User: The target is a bacterial acyl carrier protein.

Target sequence: MSVRDTIHDVFKEVAAFQDVVLKNEIKDDSVLLETGLDSLGFAVLVVRLEERLGYDPFIVMESPVYPVTFKDFVDIYEQYELAEGQ

Starting binder: NPWTEAELRERKRALHARKRELRRQIRGVVDSGEMSQAEKKAAVDPLFAEEGEADEQLAETVRQLKALQ

Here is the predicted structure of the unmutated complex.
Amino acid sequence: MSVRDTIHDVFKEVAAFQDVVLKNEIKDDSVLLETGLDSLGFAVLVVRLEERLGYDPFIVMESPVYPVTFKDFVDIYEQYELAEGQ
Amino acid sequence: NPWTEAELRERKRALHARKRELRRQIRGVVDSGEMSQAEKKAAVDPLFAEEGEADEQLAETVRQLKALQ
């Protein structure tokens, strides 16, 4: 299962657990702040992704970036997937 | 008085350490069995705010390090 597929699955799991009704299917161009998840939802998402993936890119990044879209979020994890393999 | 490269690298290291501690605290809140969802959100929001401040300081520190090259 790809990193993107894992992130997509965990995103939907967190939304369901938080009783958030996602307005639309989460796609690459979905704006994260418009998905219906709140700050706690994003905190849970990052915690669960660290459990599933074994790393948290936001801790180790040297040039902090703020993802806007789902694709931006996935790209950050994919970038650090390669660094984690070292 | 401009900061030396060594001082900037120590500040960068300290900011990364602060971010690790903030994330450890966020995980503790998320995983708490003693807090309601509303209590968890109230606890997480200031931690994210502190992380945002650390990120701003980190971005400035990195910019200054690049200027020394």

Reply: All structures and effects described here are a model's predictions, plausible but untested by experiment.

User: The first design combines p.His16Phe, p.Asp31Asn and p.Ser36Gly. Binder His16 touches target Glu62 and hydrogen-bonds to Ile59's backbone, Asp31 pairs with target Arg48 near Glu51, and Ser36 has no steady partner. What happens?

Reply: This is expected to be a stronger binder and becomes the current lead. Phe16 lies along target Ile59 through Glu62, Asn31 hydrogen-bonds to Arg48, and Gly36 remains free in its loop. Broader packing and less repulsion from Glu51 may both help, but their shares are unknown.

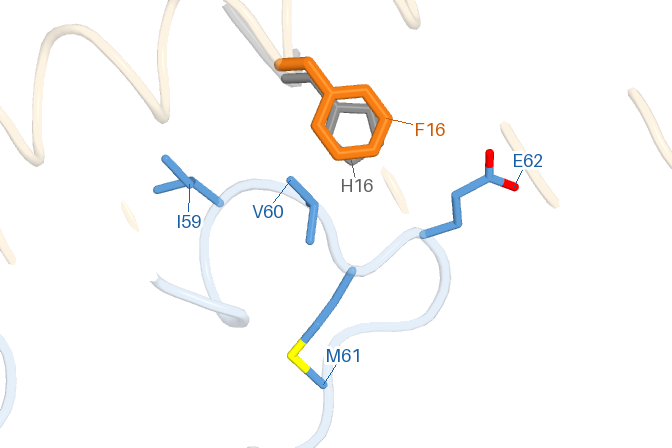
Binder p.His16Phe beside target Ile59 through Glu62, with the old side chain gray, the new orange and target residues blue. The close-ups each come from a single predicted structure, whose polar contacts are dashed; the text follows the consensus of the predictions, so the two can differ.

User: What about p.Asp55Tyr, where helix 2 rests on target Pro64?

Reply: Expect a weaker binder. The ring reaches target Met61 and Pro64 through Tyr66, but binder Lys12 and Arg23 lose their salt bridges. Its bulk probably shifts the binder.

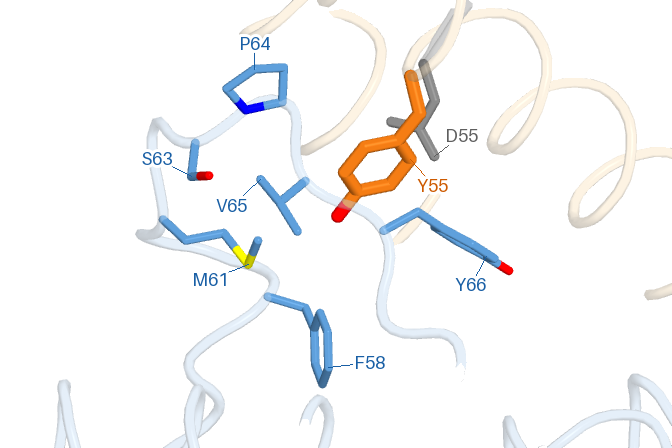
Binder p.Asp55Tyr near target Met61, Pro64 and Tyr66, with the old binder overlaid on the new pose.

User: Lys12, in helix 1, forms a salt bridge with target Glu62. How does p.Lys12Phe fare?

Reply: It is predicted to bind far more weakly. Phenylalanine still touches Glu62 but cannot pair with its charge, suggesting that the bridge matters.

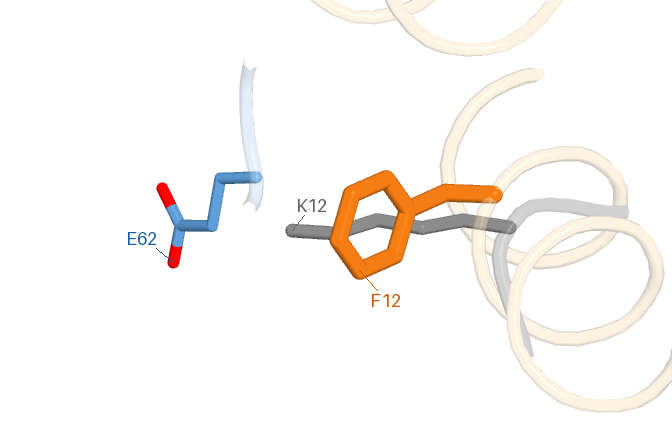
Binder p.Lys12Phe beside target Glu62.

User: Take p.Lys12Arg, p.Phe16Leu and p.Asn31Pro together. The old residues meet target Glu62, the Ile59–Glu62 stretch and Arg48, respectively.

Reply: A much weaker binder is expected, with no reliable placement on the target. Proline may disrupt helix 1, though no single mutation can be blamed.

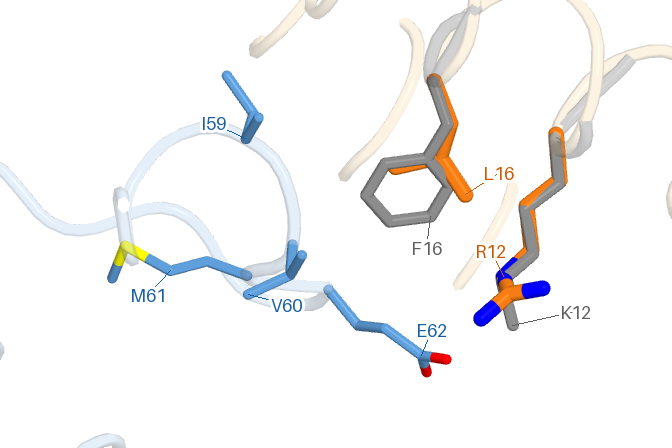
Binder p.Phe16Leu and p.Lys12Arg near target Ile59 through Glu62, with the variant overlaid on the earlier pose.

User: And p.Phe16Arg, p.Ile26Phe and p.Val44Thr? Phe16 covers that same stretch, Ile26 grazes target Ala43 and Val47, and Val44 sits against Ala43.

Reply: This too is expected to be a far weaker binder. Arg16 hydrogen-bonds to the backbone of target Val60 and Met61, Phe26 meets Ala43, and Thr44 only brushes the surface. Trading two nonpolar contacts for polar groups may outweigh the additions.

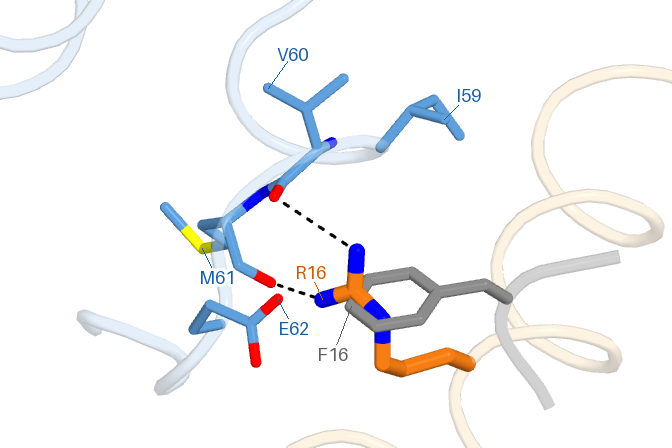
Binder p.Phe16Arg beside target Ile59 through Glu62.

User: Leu58, in helix 2, leans on target Pro64. What does p.Leu58Arg do?

Reply: It gives a weaker predicted binder. Arg58 lies against target Glu62 without a salt bridge, and binder Phe16 loses Met61 and Glu62. Leucine probably fits this loop better.

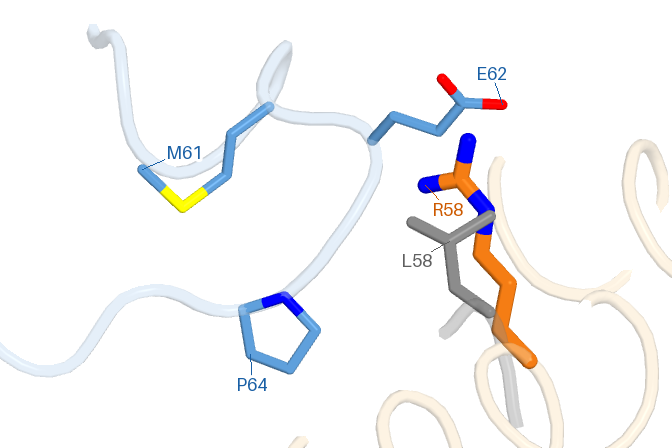
Binder p.Leu58Arg near target Met61, Glu62 and Pro64.

User: How about p.Asn31His, replacing the hydrogen-bond partner of target Arg48?

Reply: Predicted binding is about the same, so Asn31 stays. Histidine touches target Val47 and hydrogen-bonds to Glu51 instead, apparently an even trade.

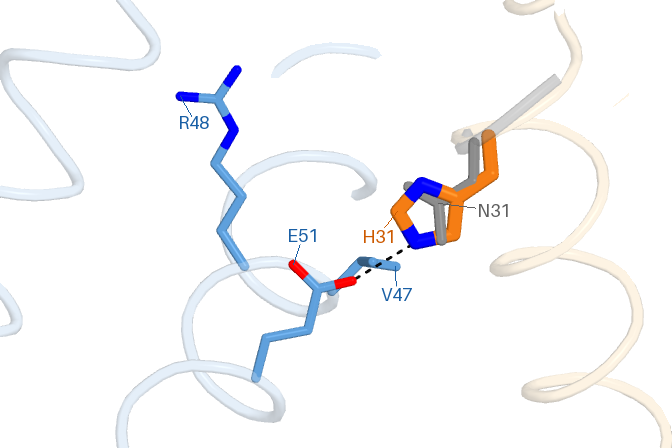
Binder p.Asn31His near target Val47, Arg48 and Glu51.

User: What follows from p.Val44Leu, at the contact with target Ala43?

Reply: The design is expected to be a weaker binder. Leucine contacts target Leu40 instead, and neighboring binder Asp45 loses its hydrogen bond to Ser39. The spot seems sized for valine.

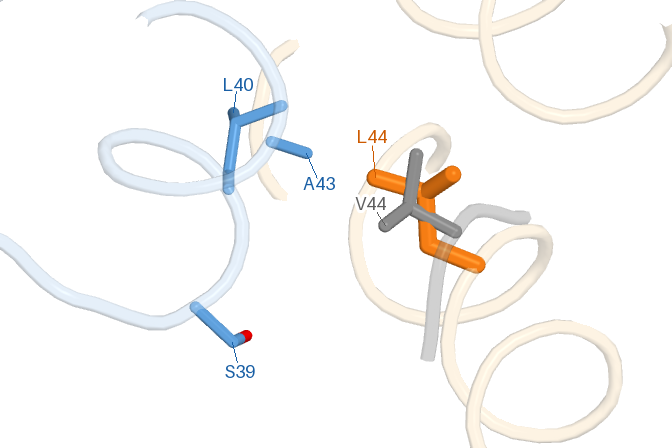
Binder p.Val44Leu near target Ser39, Leu40 and Ala43.

User: Binder Lys40 lies against target Leu40. What of p.Lys40Glu?

Reply: Predicted binding weakens sharply. Glutamate still touches Leu40, but binder Gln37 loses target Gln18 and Val44 loses Ala43. Negative charge may be unwelcome on this acidic target.

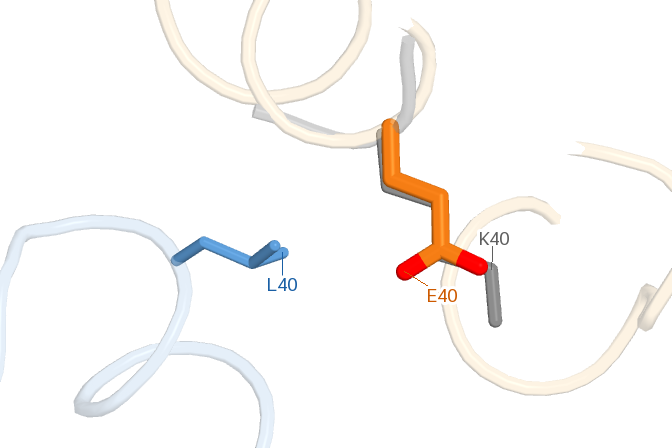
Binder p.Lys40Glu beside target Leu40.

User: Suppose p.Leu58Ala shortens the side chain touching target Pro64?

Reply: That is expected to make a weaker binder. Ala58 only skims target Glu62, and although binder Ala59 takes over Pro64, Phe16 and Val44 each lose a contact. Again, leucine appears to seat the binder better.

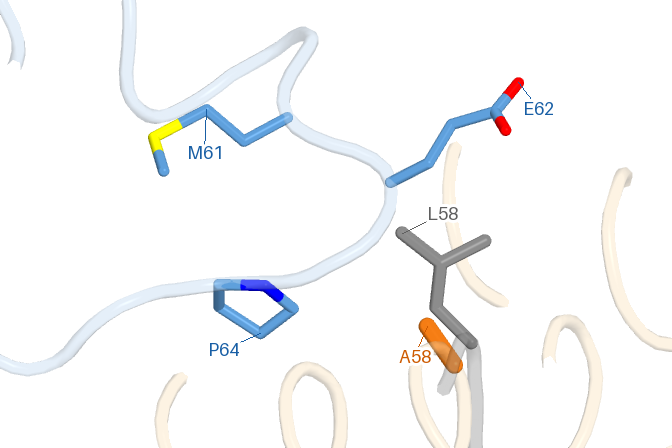
Binder p.Leu58Ala near target Met61, Glu62 and Pro64.

User: And p.Phe16Lys alone, replacing the ring along target Ile59 through Glu62?

Reply: A weaker binder is predicted. Lysine forms a salt bridge with Glu62, but that seems poor compensation for the ring's broad packing.

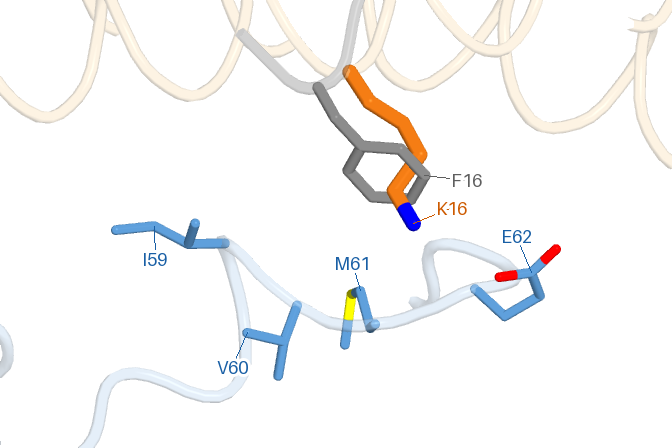
Binder p.Phe16Lys beside target Ile59 through Glu62.

User: Ala17, in helix 1, has no steady target contact. Does p.Ala17Arg matter?

Reply: Binding is expected to be essentially unchanged, and the mutation is not kept. Arginine finds no lasting partner either.

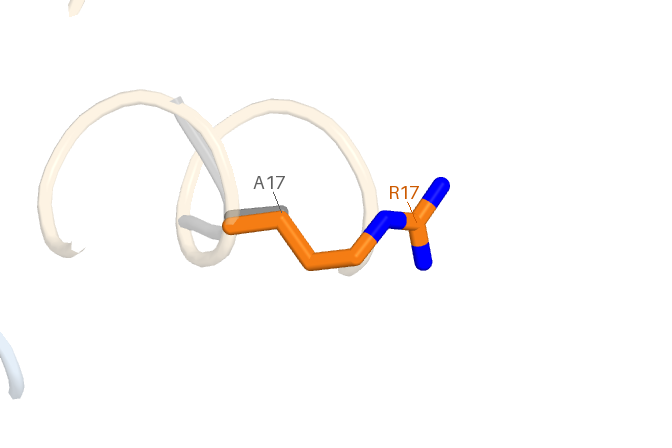
Binder p.Ala17Arg, with no target residue close enough to draw.

User: Lys19 hydrogen-bonds to the backbone of target Phe58. What happens with p.Lys19Asp?

Reply: This should be a far weaker binder, by prediction. Aspartate makes no steady contact, and binder Phe16 slips from target Ile59 and Val60 toward Pro64. The short acid cannot donate to a backbone carbonyl, which likely unsettles this region.

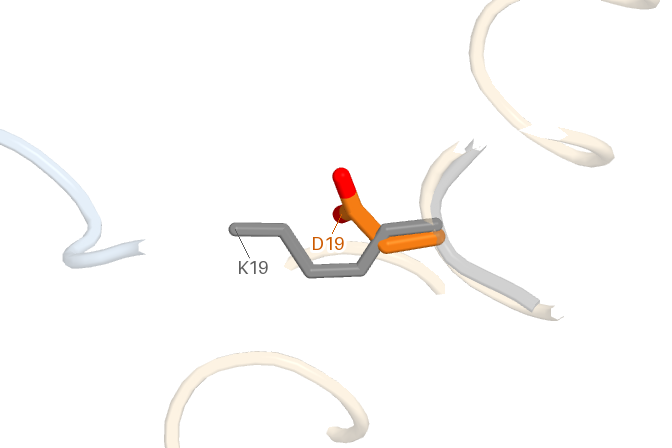
Binder p.Lys19Asp, with the old binder overlaid on the new pose and no target residue near enough to draw.

User: The binder's Glu51, in helix 2, has no steady partner. What about p.Glu51Gln?

Reply: It is expected to be a stronger binder and becomes the current lead. Gln51 just brushes target Phe58. Binder Lys19 gains Ile59 and the Met61 backbone, and Val62 meets Glu62, while Phe16 and Arg20 leave Ile59. Removing a negative charge plausibly eases the approach.

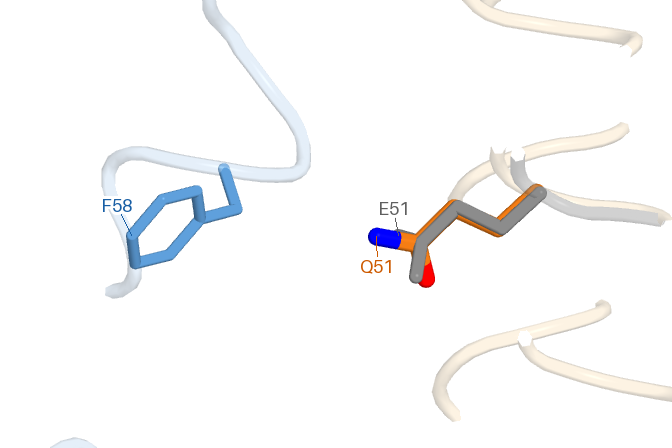
Binder p.Glu51Gln beside target Phe58.

User: Arg23 pairs with target Asp56 and touches Ile59. How does p.Arg23Ala compare?

Reply: Little change in binding is predicted, so the current lead keeps Arg23. Alanine hardly reaches either partner, but binder Phe16 regains Ile59 and Asp55 hydrogen-bonds to target Tyr66, perhaps offsetting the losses.

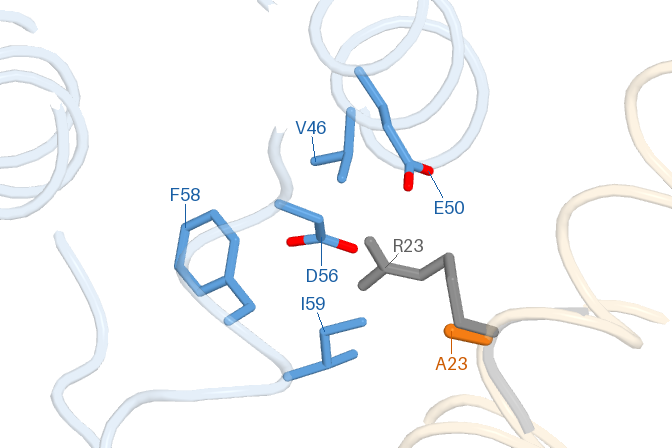
Binder p.Arg23Ala near target Glu50, Asp56 and Ile59.

User: Pro46, within helix 2, makes no steady target contact. What does p.Pro46Lys bring?

Reply: A stronger binder is expected, and it takes over as the current lead. Lys46 has no partner either, but binder Val44 adds target Ser39 and Leu40, while Gln37 leaves Leu40. A more regular helix or extra positive charge could be responsible.

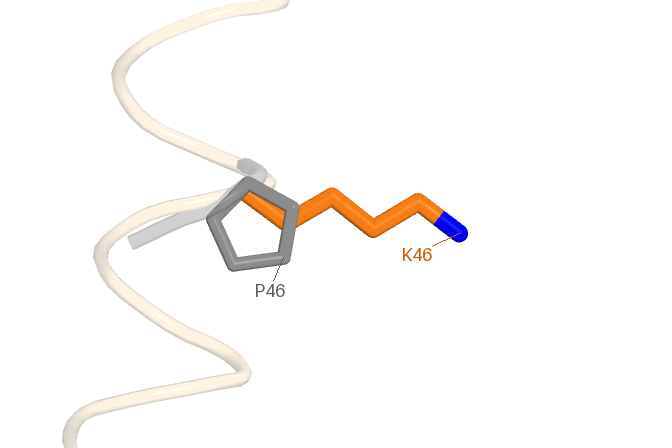
Binder p.Pro46Lys, with no target residue close enough to draw.

User: Consider p.Lys12Ser, p.Val44Pro and p.Asp55Asn. Lys12 pairs with target Glu62, Val44 covers Ser39, Leu40 and Ala43, and Asp55 touches Pro64.

Reply: Together they make a much weaker predicted binder. Ser12 loses Glu62, Pro44 loses Ala43, and Asn55 keeps Pro64. The missing bridge and a proline within the helix are both plausible causes.

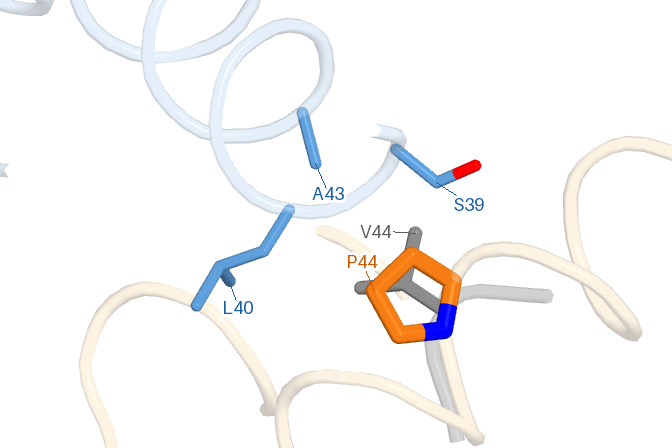
Binder p.Val44Pro near target Ser39, Leu40 and Ala43.

User: Lys19 now touches target Ile59 and bonds to the backbone of Phe58 and Met61. And p.Lys19Phe?

Reply: It is expected to be a weaker binder. The ring keeps Ile59 but forms neither hydrogen bond. As with aspartate, losing lysine's amino group seems costly.

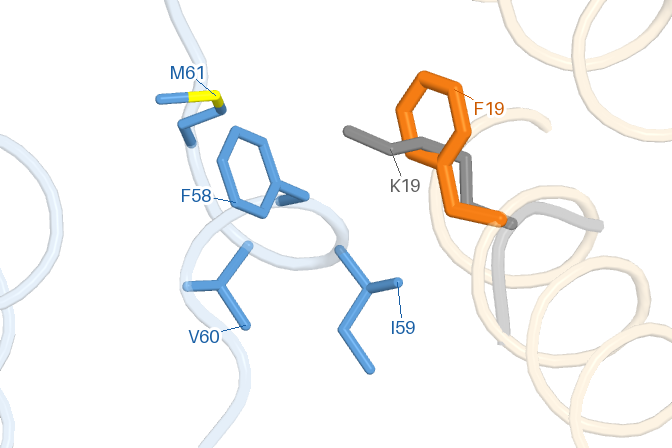
Binder p.Lys19Phe beside target Phe58 through Met61.

User: Binder Val62, in helix 2, rests on target Glu62. What about p.Val62Lys?

Reply: The prediction is a weaker binder. Lysine forms a salt bridge with Glu62, so the contacts do not readily explain the decline.

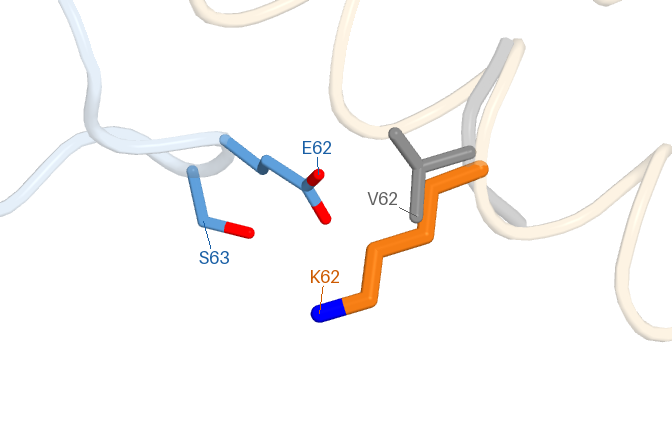
Binder p.Val62Lys near target Glu62 and Ser63.

User: Which design is best overall, and what does this target want?

Reply: The current lead, carrying p.His16Phe, p.Asp31Asn, p.Ser36Gly, p.Pro46Lys and p.Glu51Gln, is expected to be a far stronger binder than the start, with a confidently modelled interface.

Final sequence: NPWTEAELRERKRALFARKRELRRQIRGVVNSGEMGQAEKKAAVDKLFAEQGEADEQLAETVRQLKALQ

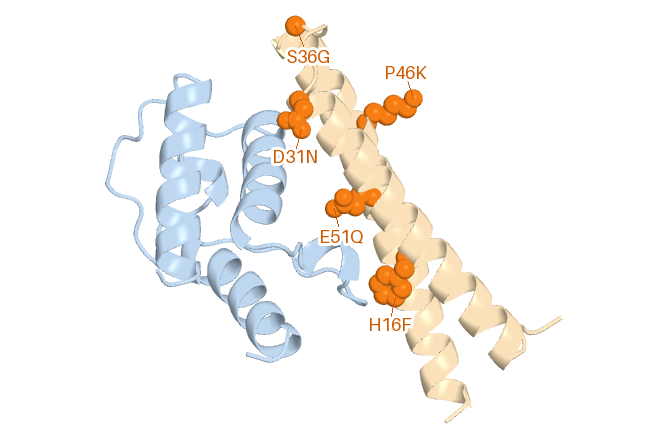
The final complex, with the target pale blue, the binder pale orange and mutated side chains as orange spheres.

Along the target's Phe58–Pro64 region, the predictions favor binder Lys12 for its salt bridge, Phe16 for broad packing, Lys19 for backbone hydrogen bonds, and nonpolar Leu58 and Val62. At the target's Ser39–Ala43 patch, they favor compact Val44 and lysine over glutamate at binder position 40. Binder Arg27, Val30, Asp45 and Phe48 also line the interface but are never varied, while Arg23 appears dispensable and position 31 accepts asparagine or histidine.

The predictions also favor neutral glutamine at binder position 51 and lysine over proline at 46. They argue against added acids at the interface, bulk at 44 or 55, probably prolines within the helices, and giving up nonpolar packing for another salt bridge to target Glu62.